Designing a minibinder against a Tc1-like transposase DDE domain

The target is a Tc1-like transposase DDE domain-containing protein from Alphaproteobacteria, possibly a single domain of it.

Target sequence: MVFLDETWVKTNLAPLRGWGPRGQRLDAQTPHGHWRTLTFIAALRHDRVSAPWVVDGPINGAIFRRYVETVLVPELKPGDVVILDNLGSHKGRAARAAIRAAGAHLLFLPPYSPDLNPIEQLFSKLKHFTRAGEPRTVEATWRRVGHVLDRVAPNECANYLTNSGYASV

The site centres on the target's strand residues Val81, Ile83 and His105 to Phe108, and the loop from Leu109 to Ser113. Around them lie Met1, Leu116, Tyr166 and a basic patch of Arg93, Arg96 and Arg100.

Starting binder, 76 residues: DELEKFLKMSLDEQEEVLEETAEEYAENGSGSGEKGEYGYIIFSEKAARLAFFEILKKNFPELAPLFDSLIAYVRQ

In silico complex, binder last:
């Protein structure tokens, strides 16, 4: 089982600094920092997080298709079942065709069943620890995401599935 | 029962039925148990959960006891 979803990761981008000695600023009307929403997409298996991807901006059908074709499909094996929610961006025929061409299956979650998608537990951890690092650039944010993912143990992945009702043997 | 008809479908047909059910709920917030735009059944919330677990059981027969337990829980 391969659980796929995306989440928003916010970062407060630091303004560029152009001050000289004695704390001069670029301008007396220094704006507040810019909040930027990044989209993080990943796949959860019982033993690992796979196919991670960070997008600078919102996801749409074209971006999701590109993710599926270039990031997800290379990690799929025949017989894999890709499980995801029914967001409008997930409905592209090309993305479904690419998953099927890899010998995998696409299965949408039942309505009102976020409890059946264990990747939400991963996303809660990811958001918590990414905010704790206080990243200030897009690059720093996705590097922080990578560090958090590297610390997700195989037994944590299995626990996410168990907590969603997918107890293994 | 409509679930019995569903279980006899090919996997490709089953995937399309669940996709159409999910689209109906995303658009309208509910299903009717009636045929959808392409003639496939639009499942109720309960029936959609049952169908979802039945497809998973078909694809992961080594996990059949787990999915049978989940199906039984939904039916109660």
């Amino acid at each position: 089982m391969v659980f796929l979803d995306e989440t928003w990761v916010k970062t407060n981008l630091a303004p560029l600094r152009g001050w000289g000695p004695r704390g001069q600023r670029l301008d007396a009307q220094t704006p507040h920092g810019h909040w930027r929403t990044l989209t993080f997409i990943a796949a959860l298996r019982h033993d690992r997080v796979s196919a991670p991807w960070v997008v600078d901006g919102p996801i749409n059908g074209a971006i999701f298709r590109r993710y599926v074709e270039t990031v997800l499909v290379p990690e799929l094996k025949p017989g894999d079942v890709v499980i995801l929610d029914n967001l409008g961006s997930h409905k592209g025929r090309a993305a479904r065709a690419a998953i099927r061409a890899a010998g995998a299956h696409l299965l949408f979650l039942p309505p009102y069943s976020p409890d059946l998608n264990p990747i939400e537990q991963l996303f809660s951890k990811l958001k918590h620890f990414t905010r704790a690092g206080e990243p200030r650039t897009v690059e720093a944010t996705w590097r922080r995401v990578g560090h958090v993912l590297d610390r997700v143990a195989p037994n944590e992945c299995a626990n996410y599935l168990t907590n969603s009702g997918y107890a293994s043997v | 029962d409509e679930l019995e008809k569903f279980l006899k479908m090919s996997l490709d047909e089953q995937e399309e039925v669940l996709e159409e059910t999910a689209e109906e709920y995303a658009e309208n917030g509910s299903g009717s148990g009636e045929k959808g735009e392409y003639g496939y059944i639009i499942f109720s919330e309960k029936a959609a959960r049952l169908a979802f677990f039945e497809i998973l059981k078909k694809n992961f027969p080594e996990l059949a006891p787990l999915f049978d337990s989940l199906i039984a829980y939904v039916r109660q």

The binder meets the site mainly with helices 2 and 3, helped by helix 4. All structures and binding outcomes here are computed, not measured. Each design is made from and compared with the reference, the best binder so far.

Leu11Met/Glu15Pro, in binder helix 2, lowers predicted affinity. In the reference both positions touch target His105, and Glu15 also forms a salt bridge with target Arg100. The variant has no reliable pose. Proline removes the charge and probably disturbs the helix, but its effect cannot be separated from the methionine's.

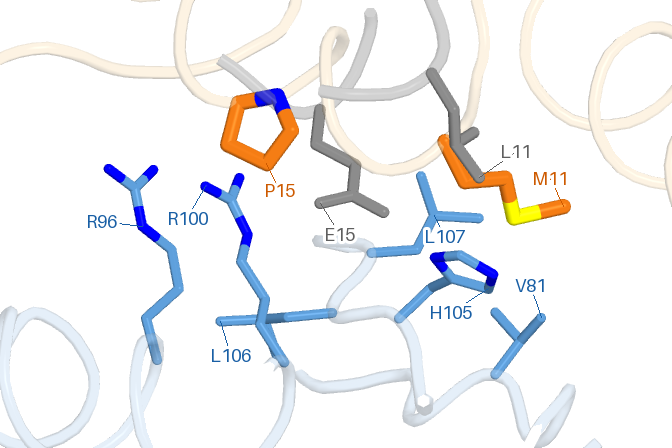
Leu11Met/Glu15Pro overlaid on the earlier pose near target Arg100 and His105, with old side chains gray, new ones orange and target residues blue. These views use one predicted model apiece and draw its polar contacts as dashes; some don't hold up in repeat predictions, and the text doesn't count them.

With Arg49Lys, in helix 3, predicted affinity increases, and this becomes the reference. Arginine touches target Pro110 and Leu116, hydrogen-bonds to Ser113 and pairs with Asp115; lysine keeps only Pro110. Elsewhere, binder Asp12, Ala22 and Tyr38 gain contacts with target Arg100, Phe108 and Arg93, respectively. The local losses do not explain the improvement, which may reflect a small reseating of the binder.

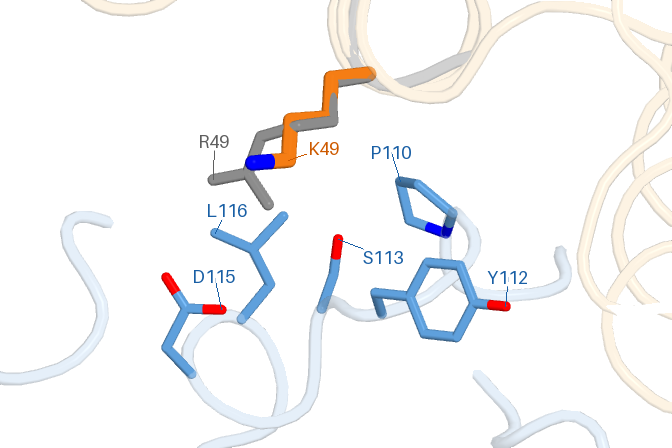
Arg49Lys beside target Pro110, Ser113, Asp115 and Leu116.

Ala26Glu/Phe52Tyr, spanning helices 2 and 3, sharply decreases predicted affinity. Binder Ala26 only grazes target Asn86, whereas Phe52 sits among target Ile83 and Leu107 to Pro110. No dependable complex emerges, and either swap could be responsible.

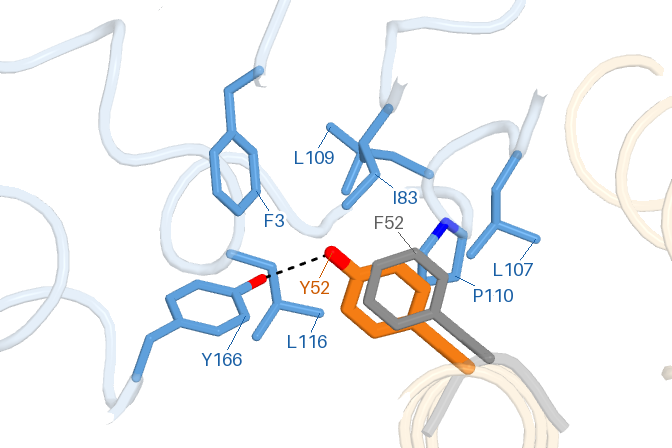
Phe52Tyr, one swap of the pair, among target Ile83, Leu107, Leu109 and Pro110.

For Phe52Tyr alone, predicted affinity is also far lower, so this swap suffices to leave the pose uncertain. Tyrosine adds just a hydroxyl, which is probably costly to bury in a snug, nonpolar pocket.

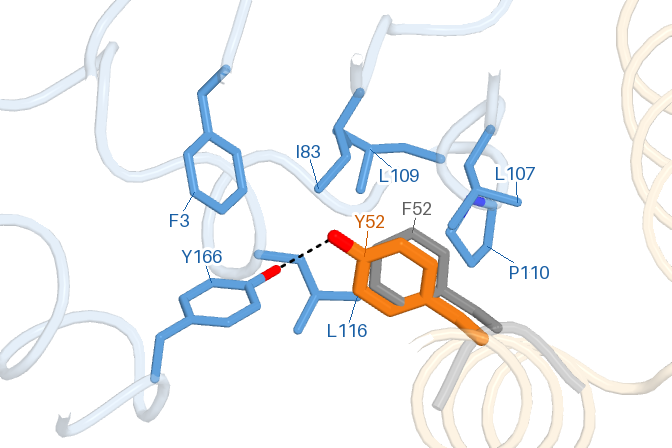
Phe52Tyr with target Phe3, Ile83, Leu109 and Tyr166.

Ala26Glu alone decreases predicted affinity, though less severely. The glutamate forms a salt bridge with target Lys91, but binder Tyr38 loses target Arg93 and binder Ala48 loses target Pro110. The new charge pair apparently does not repay the disturbed packing.

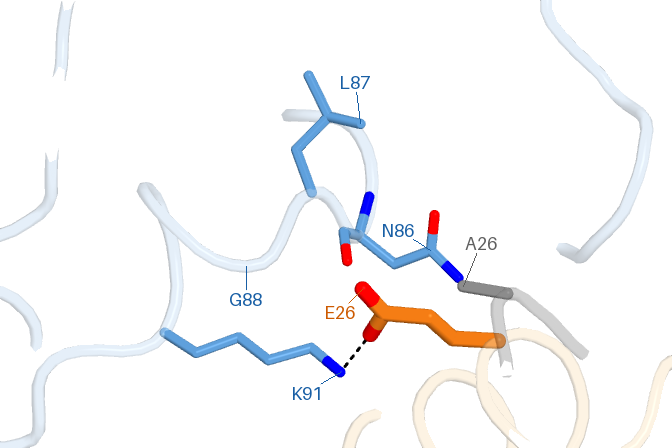
Ala26Glu near target Asn86, Leu87 and Lys91.

Thr21Gln, in helix 2, gives lower predicted affinity. Threonine rests against target Pro111, while glutamine finds no lasting partner. Binder Tyr25 also loses Pro111, and target Phe108 trades binder Glu19 and Ala22 for Tyr40, suggesting that helix 2 shifts unfavorably.

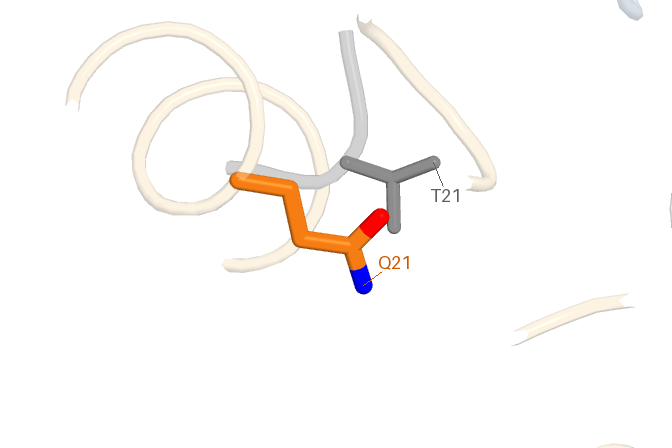
Thr21Gln, with the old binder overlaid on the new pose and no target residue near enough to draw.

After Leu56Ala, in helix 3, predicted affinity decreases greatly. Leucine lies against target Met1 and Leu107, and the variant cannot be placed with confidence. Alanine likely leaves a gap in the hydrophobic contact.

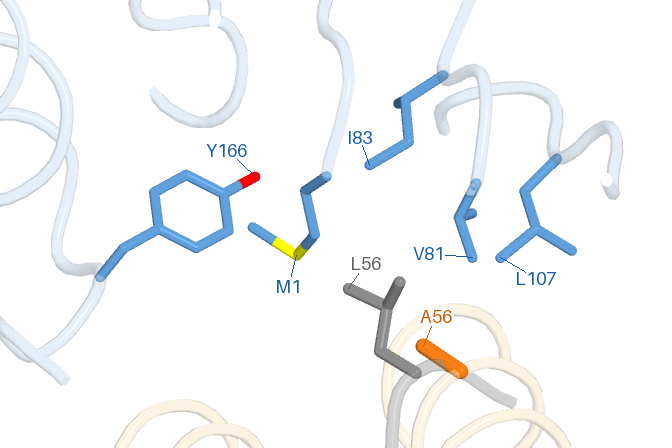
Leu56Ala facing target Met1, Val81 and Leu107.

Phe53Ile, on the same helix, makes predicted affinity much lower. The phenylalanine covers target Leu116, and with isoleucine the binding mode is unresolved. Hydrophobicity alone seems insufficient: a beta-branched side chain lacks the ring's reach and flat face.

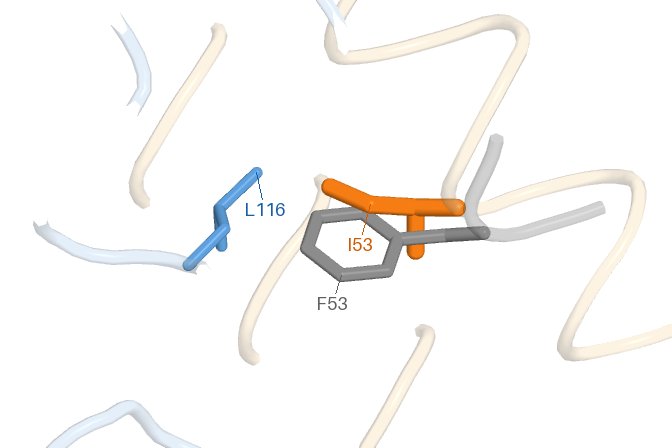
Phe53Ile next to target Leu116.

Asp12Glu/Glu16Lys, in helix 2, increases predicted affinity, and both swaps are carried forward. Binder Asp12 and Glu16 form salt bridges with target Arg100 and Arg96, yet neither replacement holds a steady contact. Instead, binder Glu19 takes over target Arg100, which binder Glu15 also releases, and binder Glu23 pairs with target Arg96 and touches Leu87. The arginines may be better served by acids farther along the helix, though neither swap can be credited alone.

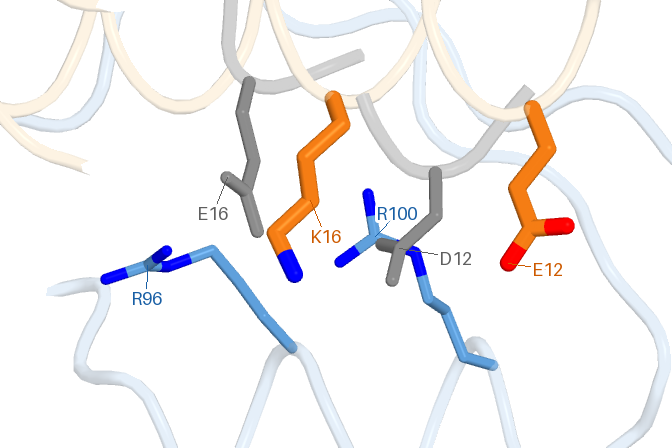
Asp12Glu/Glu16Lys with target Arg96 and Arg100.

When Ala26Glu is tried on this new reference, predicted affinity is far lower. Alanine now brushes target Leu87 and Gly88, and glutamate yields no trustworthy pose. A long, charged side chain may fit poorly beside this loop, consistent with its earlier result.

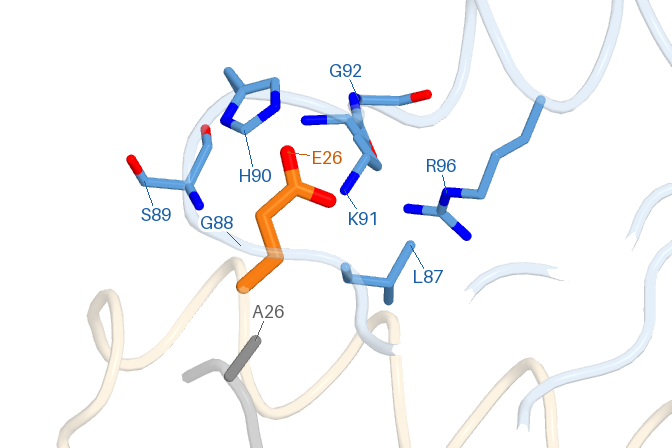
Ala26Glu overlaid on the earlier pose beside target Leu87, Gly88 and Lys91.

Phe52Tyr on the same reference decreases predicted affinity steeply. The phenylalanine's pocket now includes target Tyr166, and the variant again lacks a reliable placement. The pocket's apparent intolerance of a hydroxyl survives the rearranged salt bridges.

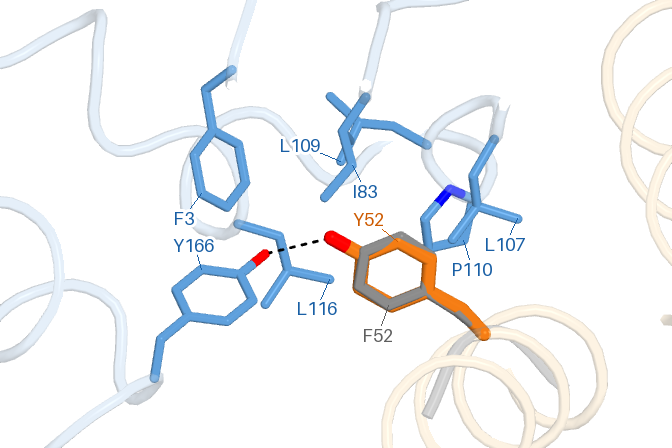
Phe52Tyr surrounded by target Ile83, Leu107, Pro110 and Tyr166.

With Glu23Asn/Ala48Leu, in helices 2 and 3, predicted affinity is much lower. Binder Glu23 bridges target Arg93 and Arg96, while Ala48 skims target Pro110 and Pro111. The variant's pose is uncertain; lost charge pairing, crowding at the prolines or both could be the cause.

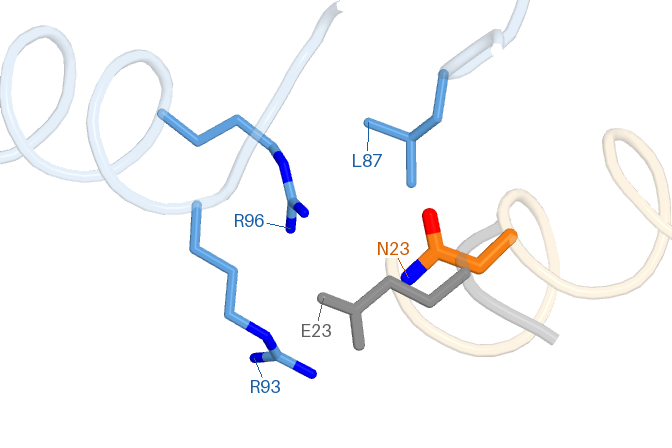
Glu23Asn overlaid on the earlier pose near target Leu87, Arg93 and Arg96.

Leu63Lys, in the loop before helix 4, gives higher predicted affinity and joins the reference. Leucine has only a glancing contact with target Met1, and lysine lightly touches both Met1 and Tyr166. So small a difference does not explain the gain.

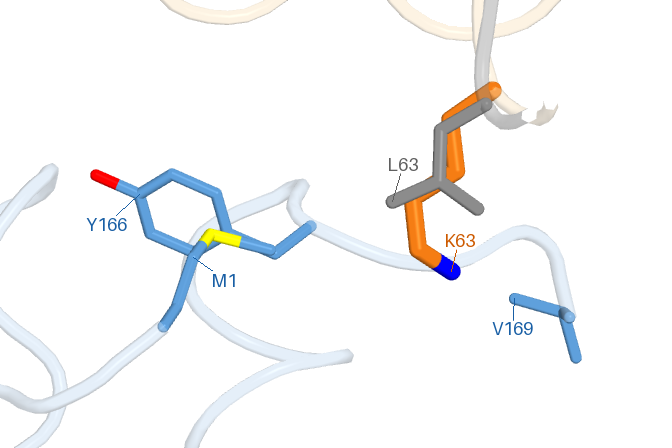
Leu63Lys near target Met1, Tyr166 and Val169.

Glu15Arg/Leu18Glu, in helix 2, brings a large decrease in predicted affinity. Binder Glu15 hydrogen-bonds to target His105, and Leu18 lies at the edge of target Leu107 and Phe108. No convincing complex is predicted. Reversing one charge and placing another beside nonpolar residues are both plausible costs.

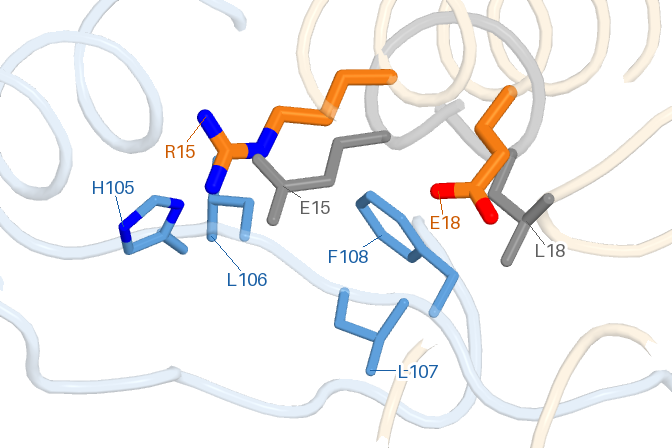
Glu15Arg/Leu18Glu overlaid on the earlier pose along target His105 to Phe108.

For Lys49Leu/Leu56Gln, in helix 3, predicted affinity is far lower. Binder Lys49 contacts target Pro110, and Leu56 contacts target Met1, Leu107 and Tyr166; the variant has no settled pose. A polar amide on that nonpolar patch is a likely liability, in keeping with Leu56Ala, but Lys49Leu may contribute.

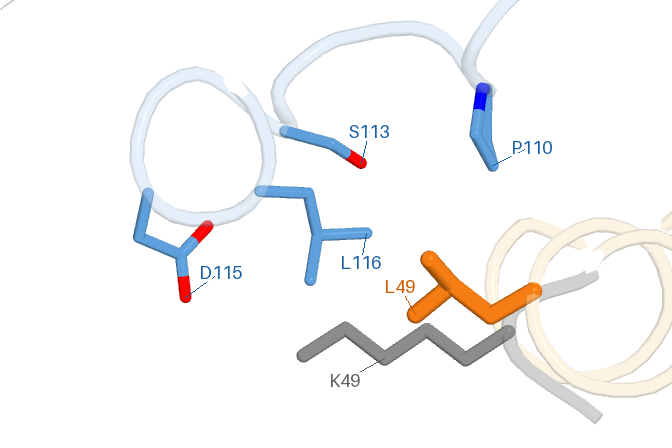
Lys49Leu beside target Pro110, Asp115 and Leu116.

Ala22Leu/Ala26Val, in helix 2, strongly decreases predicted affinity. Leucine keeps the alanine's contact with target Phe108 and adds Lys91 and Arg96. Valine grazes target Lys91 instead of Leu87 and Gly88, and binder Glu23 loses target Leu87. Despite the added contacts, the bulk may push the helix out of position.

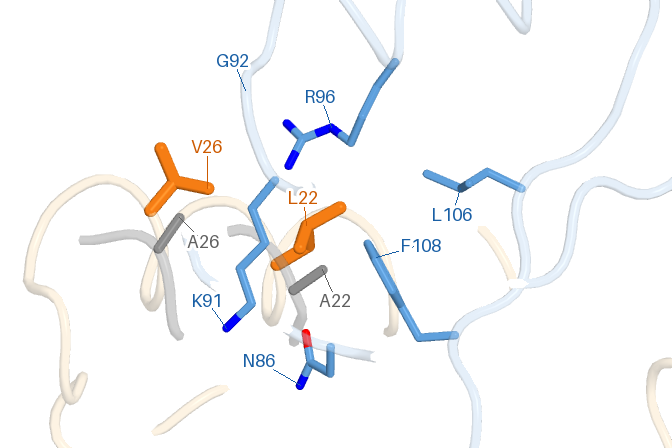
Ala22Leu/Ala26Val near target Lys91, Arg96 and Phe108, with the old binder overlaid on the new pose.

Glu45Asn/Lys49Arg, in helix 3, leaves predicted affinity much lower. In the reference, Glu45 just reaches target Tyr112 and Lys49 rests on target Pro110. The variant cannot be positioned reliably. Restoring arginine undoes an earlier favorable swap, and asparagine is a poorer helix former than glutamate, so either may matter.

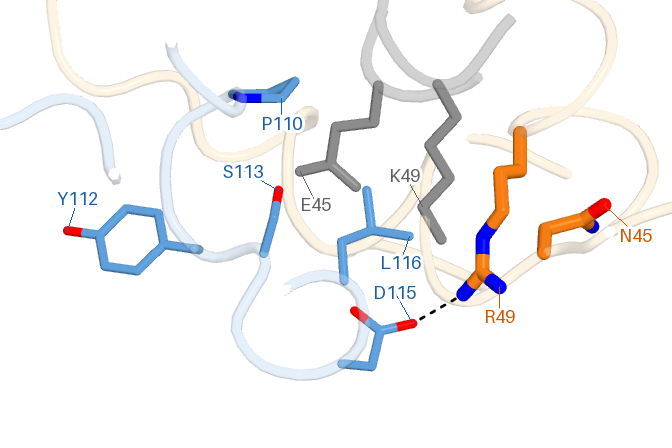
Glu45Asn/Lys49Arg with target Pro110, Tyr112 and Asp115.

With Asn59His/Leu70Met, in helices 3 and 4, predicted affinity increases, and both swaps are kept. Histidine retains the asparagine's contact with target Val81 and adds His105. Methionine, like leucine, brushes target Gly165, and also approaches Leu116. Binder Gly29 and Glu45 engage target Tyr112, and binder Lys63 hydrogen-bonds to the backbone of target Tyr166. The rim seems to fit more closely, though each swap's share is unknown.

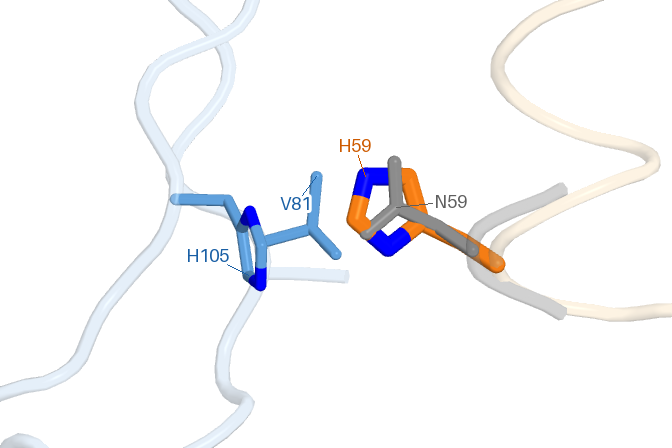
Asn59His beside target Val81 and His105.

This design is the best overall, carrying Asp12Glu/Glu16Lys/Arg49Lys/Asn59His/Leu63Lys/Leu70Met. Its predicted affinity is far higher than the starting binder's, and its interface is modelled with confidence.

Final sequence: DELEKFLKMSLEEQEKVLEETAEEYAENGSGSGEKGEYGYIIFSEKAAKLAFFEILKKHFPEKAPLFDSMIAYVRQ

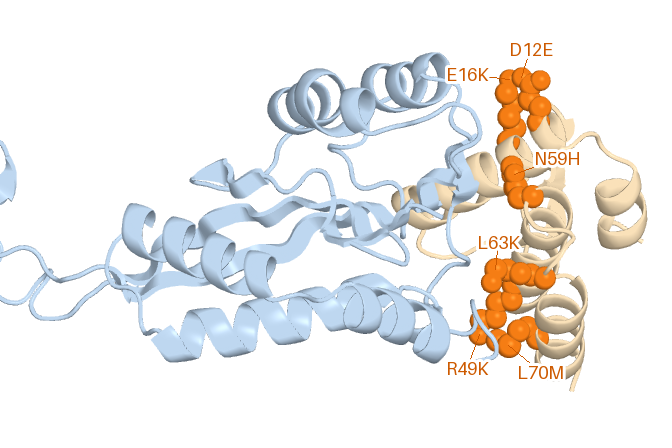
The final complex, with the target pale blue, the binder pale orange and side chains that differ from the start as orange spheres.

The predictions favor a hydrophobic core on binder helix 3: Phe52 in the pocket around target Ile83 and Leu107 to Pro110, Phe53 on target Leu116, and Leu56 against target Leu107 and Tyr166. On helix 2 they favor acidic Glu19 and Glu23 facing the target's arginines, with small residues at 22 and 26. At the binder's rim they prefer lysine to arginine at 49, lysine to leucine at 63, and His59 together with Met70. They disfavor a hydroxyl on the ring at binder position 52, isoleucine at 53, alanine at 56, glutamine at 21, glutamate at 26, and enlarging 22 and 26 together, even where the change creates a new contact.